Interviewer: The target, an antibiotic biosynthesis monooxygenase family protein from Nocardia, is: MTTCRATLTMTVARRDATRLLAGLRPVFALAARSPGFIRQCITRAVSTDPDTRTYIVTSDWADADSFHAFERSRAQDAATAALRTVRTGSDMRLSTVNIPTTREVIV

The starting design, an 80-residue minibinder, is: MSDLEDFVYSKEIEVPGPPSKDGVFTEEQLEKIGEKVIKAYDLVAPLLLDDDDDKVEYRVFLDKKPDGNSFSLRIESVKN

Here is the predicted structure of the unmutated complex.
């Protein structure tokens, strides 16, 4: 089993952070109900620039196909378009994560 | 001394899901799951917008529970 991890890093002007989070709400709801969703974390990173906020969204999926089905959905397309009007930068990375097996060995 | 112990804040919110029949959800059930997730994030959104201290990192986790139908939402903060 190879877990797919998607990491989306976004920057936004501080005054626009409310609009960014509002745009993320439907994306988070869609992800949570999507097949293969495992978990998600949104991090507001420490900022050295008082006018900019950085948000990092990490999500784990059962496989890459599950993530791509979510990513290509019509609801995700609409939400992404809205986010582009608000965020000043974005970067998406996909990686694979091996599930640790140590907990399962001795039960 | 005691103030150093405030670097991490953790709070957990239960997000119960609808009953599942063989892990299959109707469209109406999927809509309800989405609504509950949105409501849970709305409760923690003010922390993600907090202007008081840019040196505090906030993390909000949403984990699907083993039953496949419900979630937990957990907030952590770390002061650097």
């Amino acid at each position: 089993m190879t877990t797919c991890r998607a990491t989306l890093t976004m920057t936004v002007a501080r005054r626009d952070a409310t609009r960014l989070l509002a745009g993320l709400r439907p994306v988070f709801a869609l992800a949570a109900r999507s097949p293969g969703f495992i978990r998600q974390c949104i991090t507001r990173a420490v900022s050295t620039d008082p006018d900019t906020r950085t948000y990092i969204v990490t999500s784990d999926w059962a496989d890459a196909d599950s993530f791509h089905a979510f990513e290509r959905s019509r609801a995700q397309d609409a939400a992404t378009a809205a986010l582009r009007t608000v965020r000043t930068g974005s970067d998406m990375r996909l990686s694979t994560v091996n599930i640790p097996t140590t907990r399962e060995v001795i039960v | 001394m005691s103030d150093l112990e405030d670097f991490v804040y953790s709070k957990e919110i239960e997000v119960p899901g609808p009953p599942s029949k063989d892990g299959v959800f109707t469209e109406e059930q999927l809509e309800k799951i989405g609504e509950k997730v949105i409501k849970a994030y709305d409760l923690v959104a003010p922390l993600l917008l907090d202007d008081d201290d840019d040196k505090v990192e906030y993390r909000v986790f949403l984990d699907k529970k083993p039953d496949g139908n419900s979630f937990s939402l957990r907030i952590e903060s770390v002061k650097n």

Where do they meet?

Designer: The binder's first helix lies along the target's helical face, from Ala17 to Arg33. Its second strand pairs with the target strand running from Ile38 to Arg44, and an acidic binder loop meets target Arg14 and Arg53. Every structure and outcome here is predicted, not measured.

Interviewer: Take L30E+V37L+E57Y+V60N in the binder. Leu30 rests on target Arg33, Val37 on Ala29 and Ala32, Glu57 on Thr43, and Val60 on Ile42. Is this mutant predicted to be the better binder?

Designer: No, predicted worse. Glu30 forms a salt bridge with target Arg33, but binder Glu27 loses its own. Leu37 keeps the alanine contacts, Tyr57 shifts to target Val46, and Asn60 trades packing on Ile42 for a hydrogen bond to its backbone. A polar group in that greasy spot may be costly.

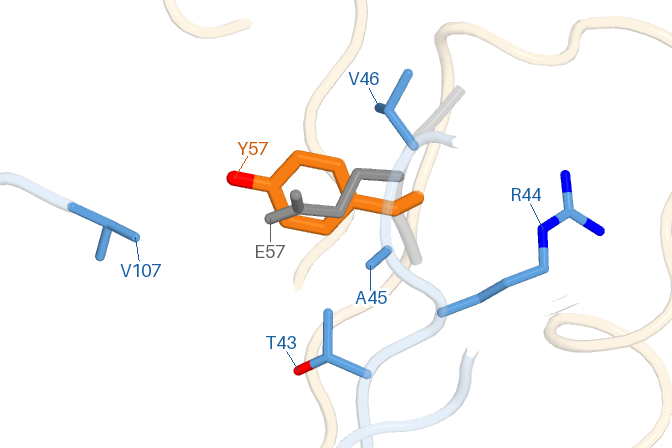
E57Y near target Thr43 and Val46, with the old side chain gray, the new one orange and target residues blue. Throughout, dashed lines are the polar contacts of just the one model drawn; some don't hold up in repeat predictions, and the text doesn't count them.

Interviewer: With L30N+Y41F+I75V, Leu30 starts against target Arg33, Tyr41 touches Phe28 and hydrogen-bonds to Gln40, and Ile75 has no lasting contact. Does binding get worse or better?

Designer: Better, most likely, so this becomes the incumbent. Asn30 still meets target Arg33, and Val75 stays off the interface. Phe41 settles among target Leu21, Arg25, Phe28 and Ile42. Losing the hydroxyl may suit that largely nonpolar pocket, though no mutation is tested alone.

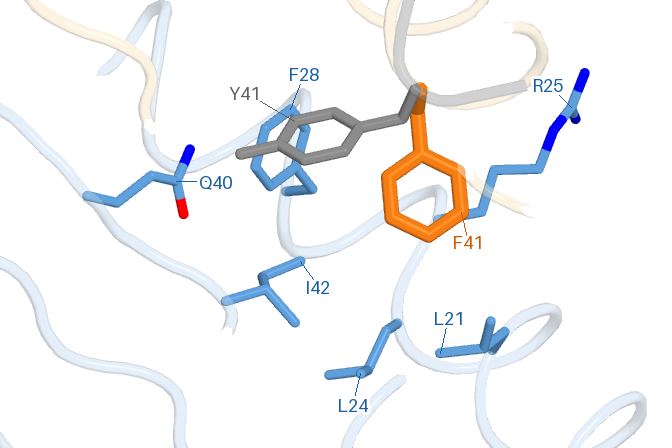
Y41F with target Leu21, Arg25, Phe28, Gln40 and Ile42.

Interviewer: In F7E+F25Y, neither Phe7, in the binder's first strand, nor Phe25, in a loop, steadily touches the target. Does the pair improve recognition?

Designer: Yes, predicted recognition improves, and both are kept. Neither new residue makes a steady contact. Binder Lys64 gains a hydrogen bond to the backbone of target Phe37, but the contacts hardly explain the result.

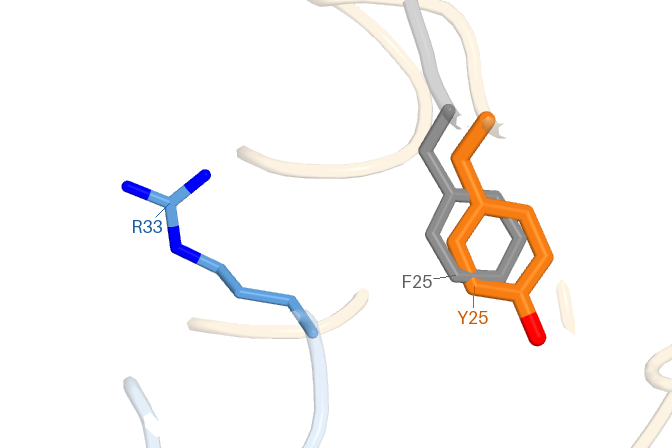
F25Y and target Arg33.

Interviewer: Consider I38R+F41Y+D51L+R59V. Ile38 lies on target Arg25 and Ala29, Phe41 fills its pocket, Asp51 pairs with Arg14 and Arg53, and Arg59 touches Thr43. This would impair recognition. True?

Designer: Not true; predicted recognition stays steady, and the incumbent stands. Arg38 keeps its packing but brings like charge near target Arg25. Tyr41 hydrogen-bonds to the backbone of target Leu21, Leu51 swaps salt bridges for packing on the same arginines, and Val59 adds Cys41. Gains may offset losses, but tyrosine at 41 looks tolerable.

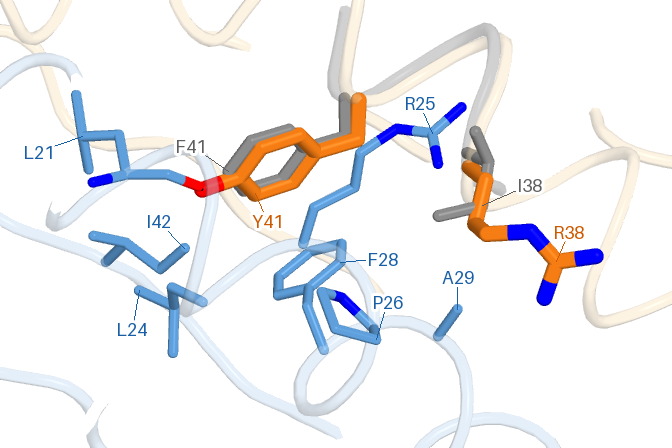
F41Y and I38R with target Leu21, Arg25, Phe28 and Ala29.

Interviewer: Now L47I+L49K+D54A+L73A. Leu47 grazes target Arg44, Leu49 covers Ala17, Thr18 and Leu21, Asp54 pairs with Arg14 and Arg53, and Leu73 touches Phe28. Does this cost any binding?

Designer: Yes, a large predicted loss. Ile47 changes little, but Lys49 retains only target Thr18, Ala54 forfeits the salt bridges, and Ala73 no longer reaches Phe28. Lost hydrophobic cover and lost charge pairing could both contribute.

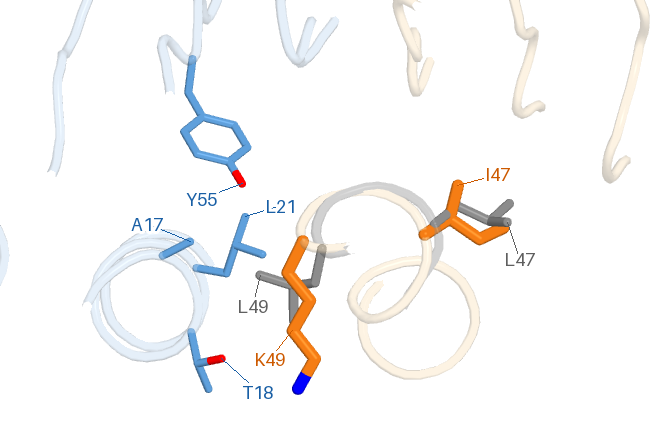
L49K and L47I with target Ala17, Thr18, Leu21 and Tyr55.

Interviewer: In N30L+L73A, Asn30 sits against target Arg33, and Leu73, in the binder's third strand, against Phe28. Would this bind less well than the incumbent?

Designer: Yes, far less well in the prediction. Leu30 still touches target Arg33, while both Ala73 and binder Leu62 lose Phe28. L73A is common to both steep drops, so I suspect it hollows out the packing around that ring, though it is never isolated.

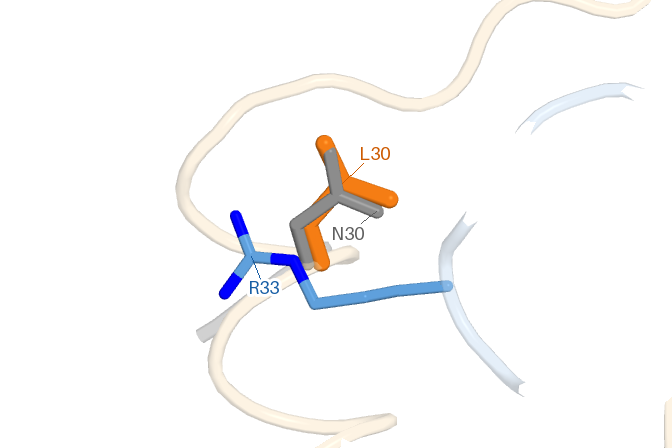
N30L beside target Arg33.

Interviewer: For L47K+K55E+V56M+Y58F, Leu47 and Lys55 only brush target Arg44 and Val46, respectively. Val56 and Tyr58 hold Arg44 through their backbones, and Tyr58 also leans on it. Is this predicted to be the better binder?

Designer: No, predicted comparable, so nothing is carried forward. The contacts persist, presumably because backbone bonds survive these swaps and Phe58 retains the ring.

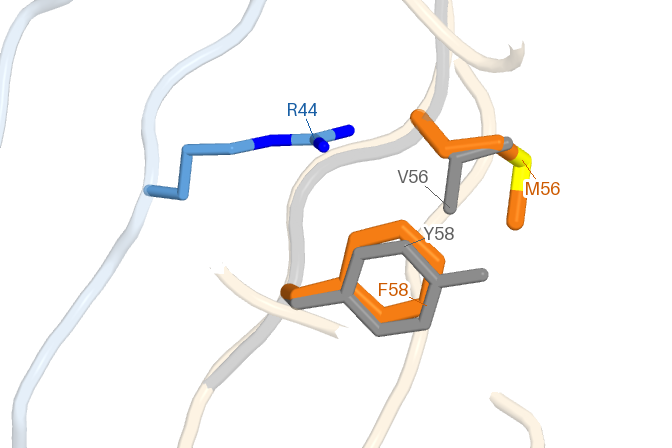
Y58F and V56M with target Arg44.

Interviewer: Take V37L+D53N+V78I. Val37 touches target Phe28, Ala29 and Ala32, Asp53's backbone bonds to Arg44, and Val78 has no regular contact. Worse or better binding?

Designer: Most likely neither, and the incumbent stays. Leu37 keeps only target Ala29, Asn53 preserves the backbone bond, and Ile78 remains uninvolved. New backbone bonds, from binder Asn30 to target Arg33 and binder Asp51 to target Arg14, may compensate.

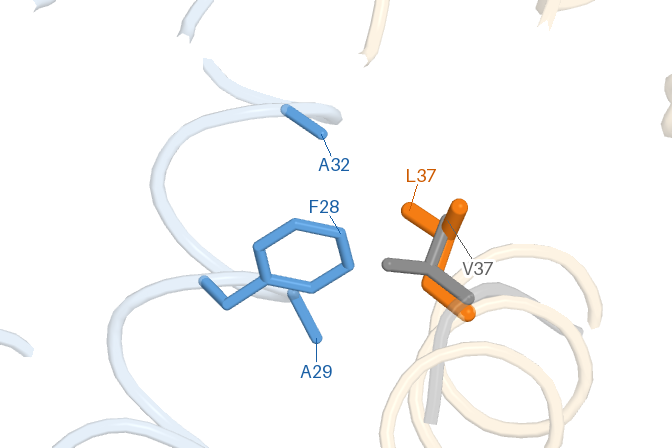
V37L with target Phe28, Ala29 and Ala32.

Interviewer: E57Q+R59Q+F61Y changes the pairing strand, where Glu57 and Arg59 lie on target Thr43 and Phe61 on Cys41. Does it improve recognition?

Designer: No; predicted recognition is unaffected, so these are set aside. The glutamines only skim the target, while Tyr61 keeps its Cys41 contact. This stretch probably depends more on backbone pairing than on these side chains.

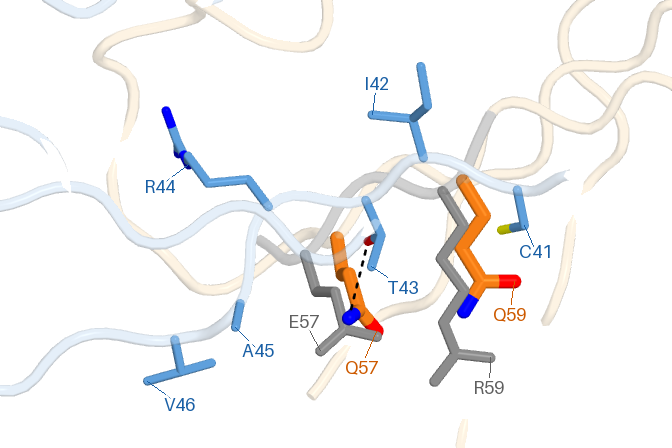
E57Q and R59Q along target Cys41 to Val46.

Interviewer: In M1S+E5I+V24R+D51E, Met1, Glu5 and Val24 lack steady target contacts, while Asp51 pairs with target Arg14 and Arg53. Recognition would suffer. True?

Designer: Not true; it is predicted to improve, making this the incumbent. Glu51 keeps the same salt bridges, and the others remain off the interface. Longer reach might help, as might isoleucine's preference for a strand at position 5, but the contacts don't settle it.

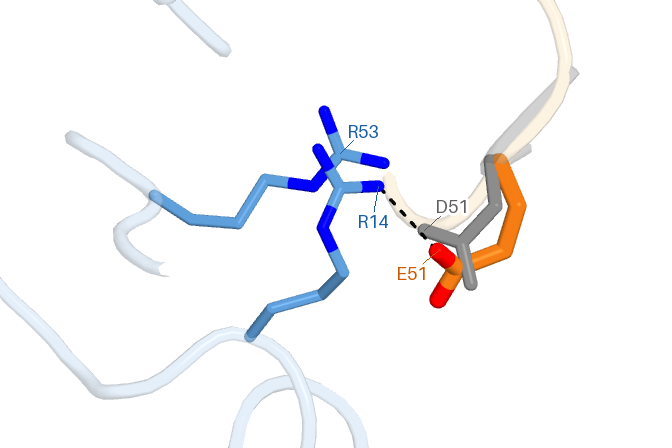
D51E with target Arg14 and Arg53.

Interviewer: Then F41V+L49W. Phe41 nestles among target Leu21, Leu24, Arg25, Phe28 and Ile42, and Leu49 covers Ala17, Thr18 and Leu21. Is there a cost in binding?

Designer: Yes, predicted binding falls. Val41 reaches only target Phe28. Trp49 loses Ala17 but gains a backbone bond to target Arg53. Valine is probably too small for the pocket, although tryptophan may share the blame.

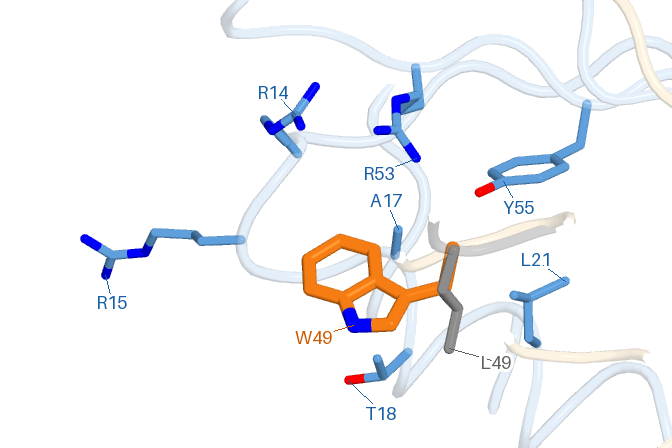
L49W with target Ala17, Thr18, Leu21 and Arg53.

Interviewer: In V56H+R59H+L62Q, Val56's backbone bonds to target Arg44, Arg59 touches Thr43, and Leu62 presses on Phe28 while pairing with Gln40. Would it bind less well than the incumbent?

Designer: Yes, less well, as modelled. His56 keeps the backbone bond and His59 adds a hydrogen bond to target Thr43. Gln62 adds one to target Gln40 but leaves Phe28. The new polar bonds apparently fail to repay the lost packing.

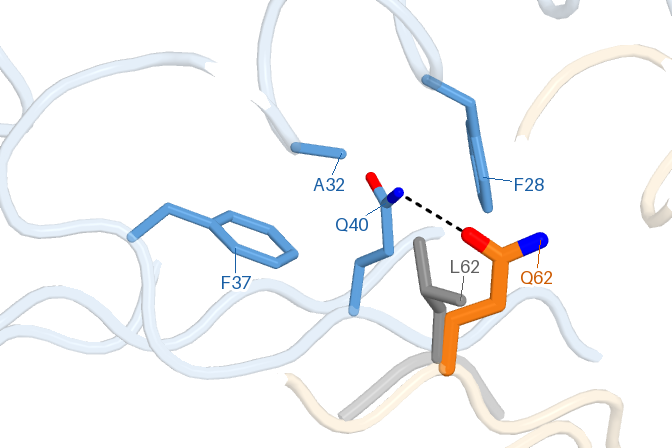
L62Q with target Phe28, Ala32, Phe37 and Gln40.

Interviewer: For G34D+D53N, Gly34 in the binder's helix hardly reaches target Ala29, and Asp53's backbone bonds to Arg44. Is this predicted to bind better?

Designer: No, predicted comparable, and neither is kept. Asn53 again holds its bond. Asp34 makes a salt bridge with target Arg33, while binder Glu51 loses one with target Arg53. These may cancel, and exposed salt bridges often add little.

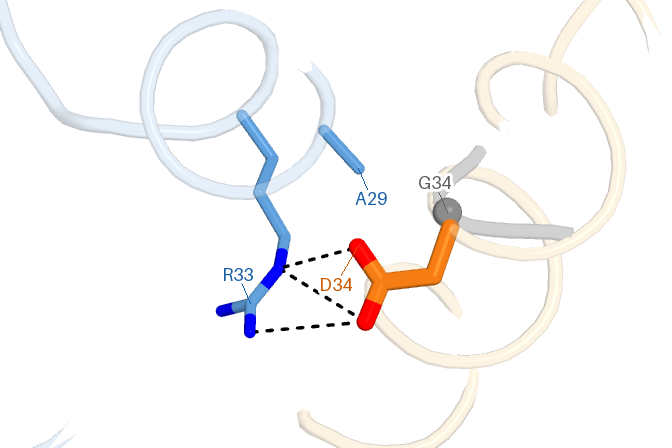
G34D with target Ala29 and Arg33.

Interviewer: With I38V+L62R, Ile38 starts on target Arg25 and Ala29, and Leu62 on Phe28. Does binding get worse or better?

Designer: Much worse, most likely. Val38 loses target Ala29. Arg62 hydrogen-bonds to target Gln40 and the backbone of Phe28 but no longer packs on the ring. As with glutamine, a polar side chain seems ill suited here, and charge may aggravate that.

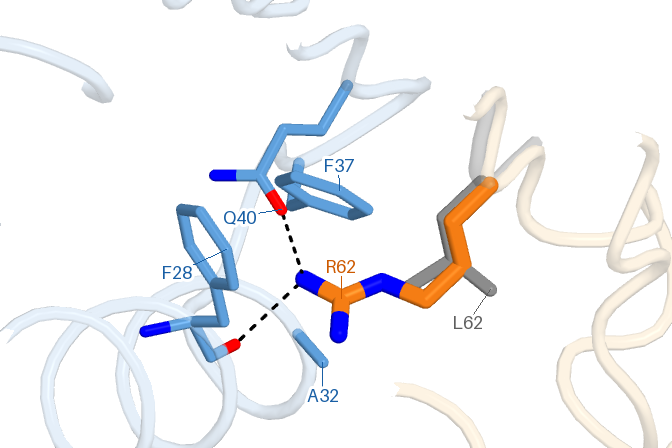
L62R with target Phe28, Ala32, Phe37 and Gln40.

Interviewer: Consider I38Y+V60Y+F61S+K64W. Ile38 touches target Arg25 and Ala29, Val60 pairs with Ile42, Phe61 covers Cys41, and Lys64 lies on Phe37. Does recognition improve?

Designer: No, predicted recognition worsens sharply. Tyr38 adds target Pro26, Tyr60 packs on Phe28 and Ile42, and Trp64 adds Ala32, while Ser61 nearly lets go of Cys41. Binder Leu62 and Phe71 lose target Phe28 and Ala32, respectively, suggesting that the bulky rings displace existing packing.

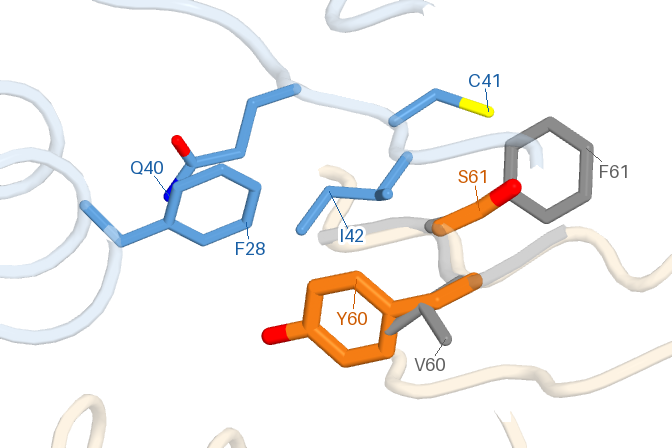
V60Y and F61S with target Phe28, Gln40, Cys41 and Ile42.

Interviewer: In F41M+L48R+D53E, Phe41 fills its pocket, Leu48 packs on target Leu21 and Ile42 with a backbone bond to Tyr55, and Asp53's backbone holds Arg44. This would impair recognition. True?

Designer: True, and severely, by prediction. Glu53 keeps its bond, but Met41 touches only target Phe28 and Arg48 has no lasting contact. Both withdraw from target Leu21 and Ile42, probably undoing the interface's hydrophobic center.

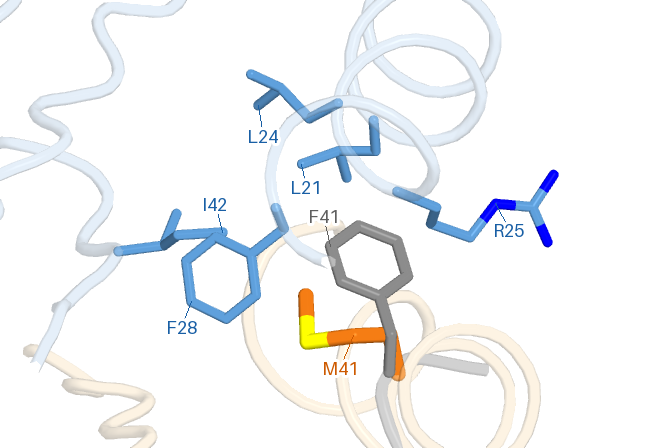
F41M with target Leu21, Leu24, Arg25, Phe28 and Ile42.

Interviewer: Which design comes out best overall?

Designer: The one combining L30N+Y41F+I75V, F7E+F25Y and M1S+E5I+V24R+D51E. It is predicted to bind far better than the start, with a confidently modelled interface. Its sequence is: SSDLIDEVYSKEIEVPGPPSKDGRYTEEQNEKIGEKVIKAFDLVAPLLLDEDDDKVEYRVFLDKKPDGNSFSLRVESVKN

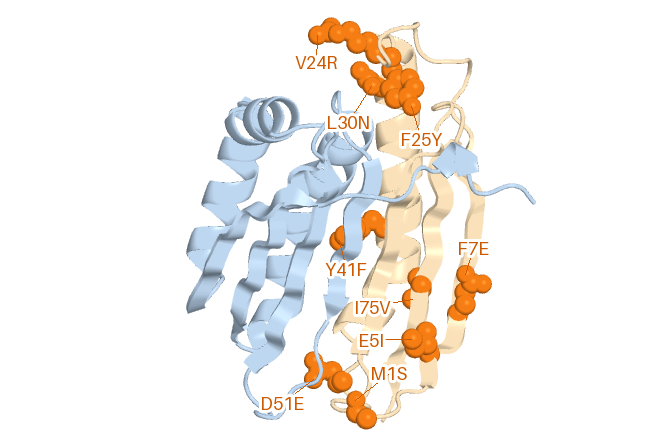
The final complex, with the target pale blue, the binder pale orange and side chains that differ from the start as orange spheres.

Interviewer: What does this target want from a binder?

Designer: The predictions favor nonpolar cover over target Leu21, Phe28 and Ile42. That means an aromatic ring at binder position 41 and leucines at 48, 49, 62 and probably 73. They also favor a strand paired through the backbone of binder positions 58, 60, 62 and 64, and an acidic loop, with Glu51 and Asp54 facing target Arg14 and Arg53. Binder positions 53 and 55 to 59 appear more forgiving.

Because mutations come in groups, these preferences are inferences. They argue against shrinking the hydrophobic anchors, replacing them with polar or charged residues, or crowding them with several large rings. An extra hydrogen bond or salt bridge does not appear to make up for lost packing.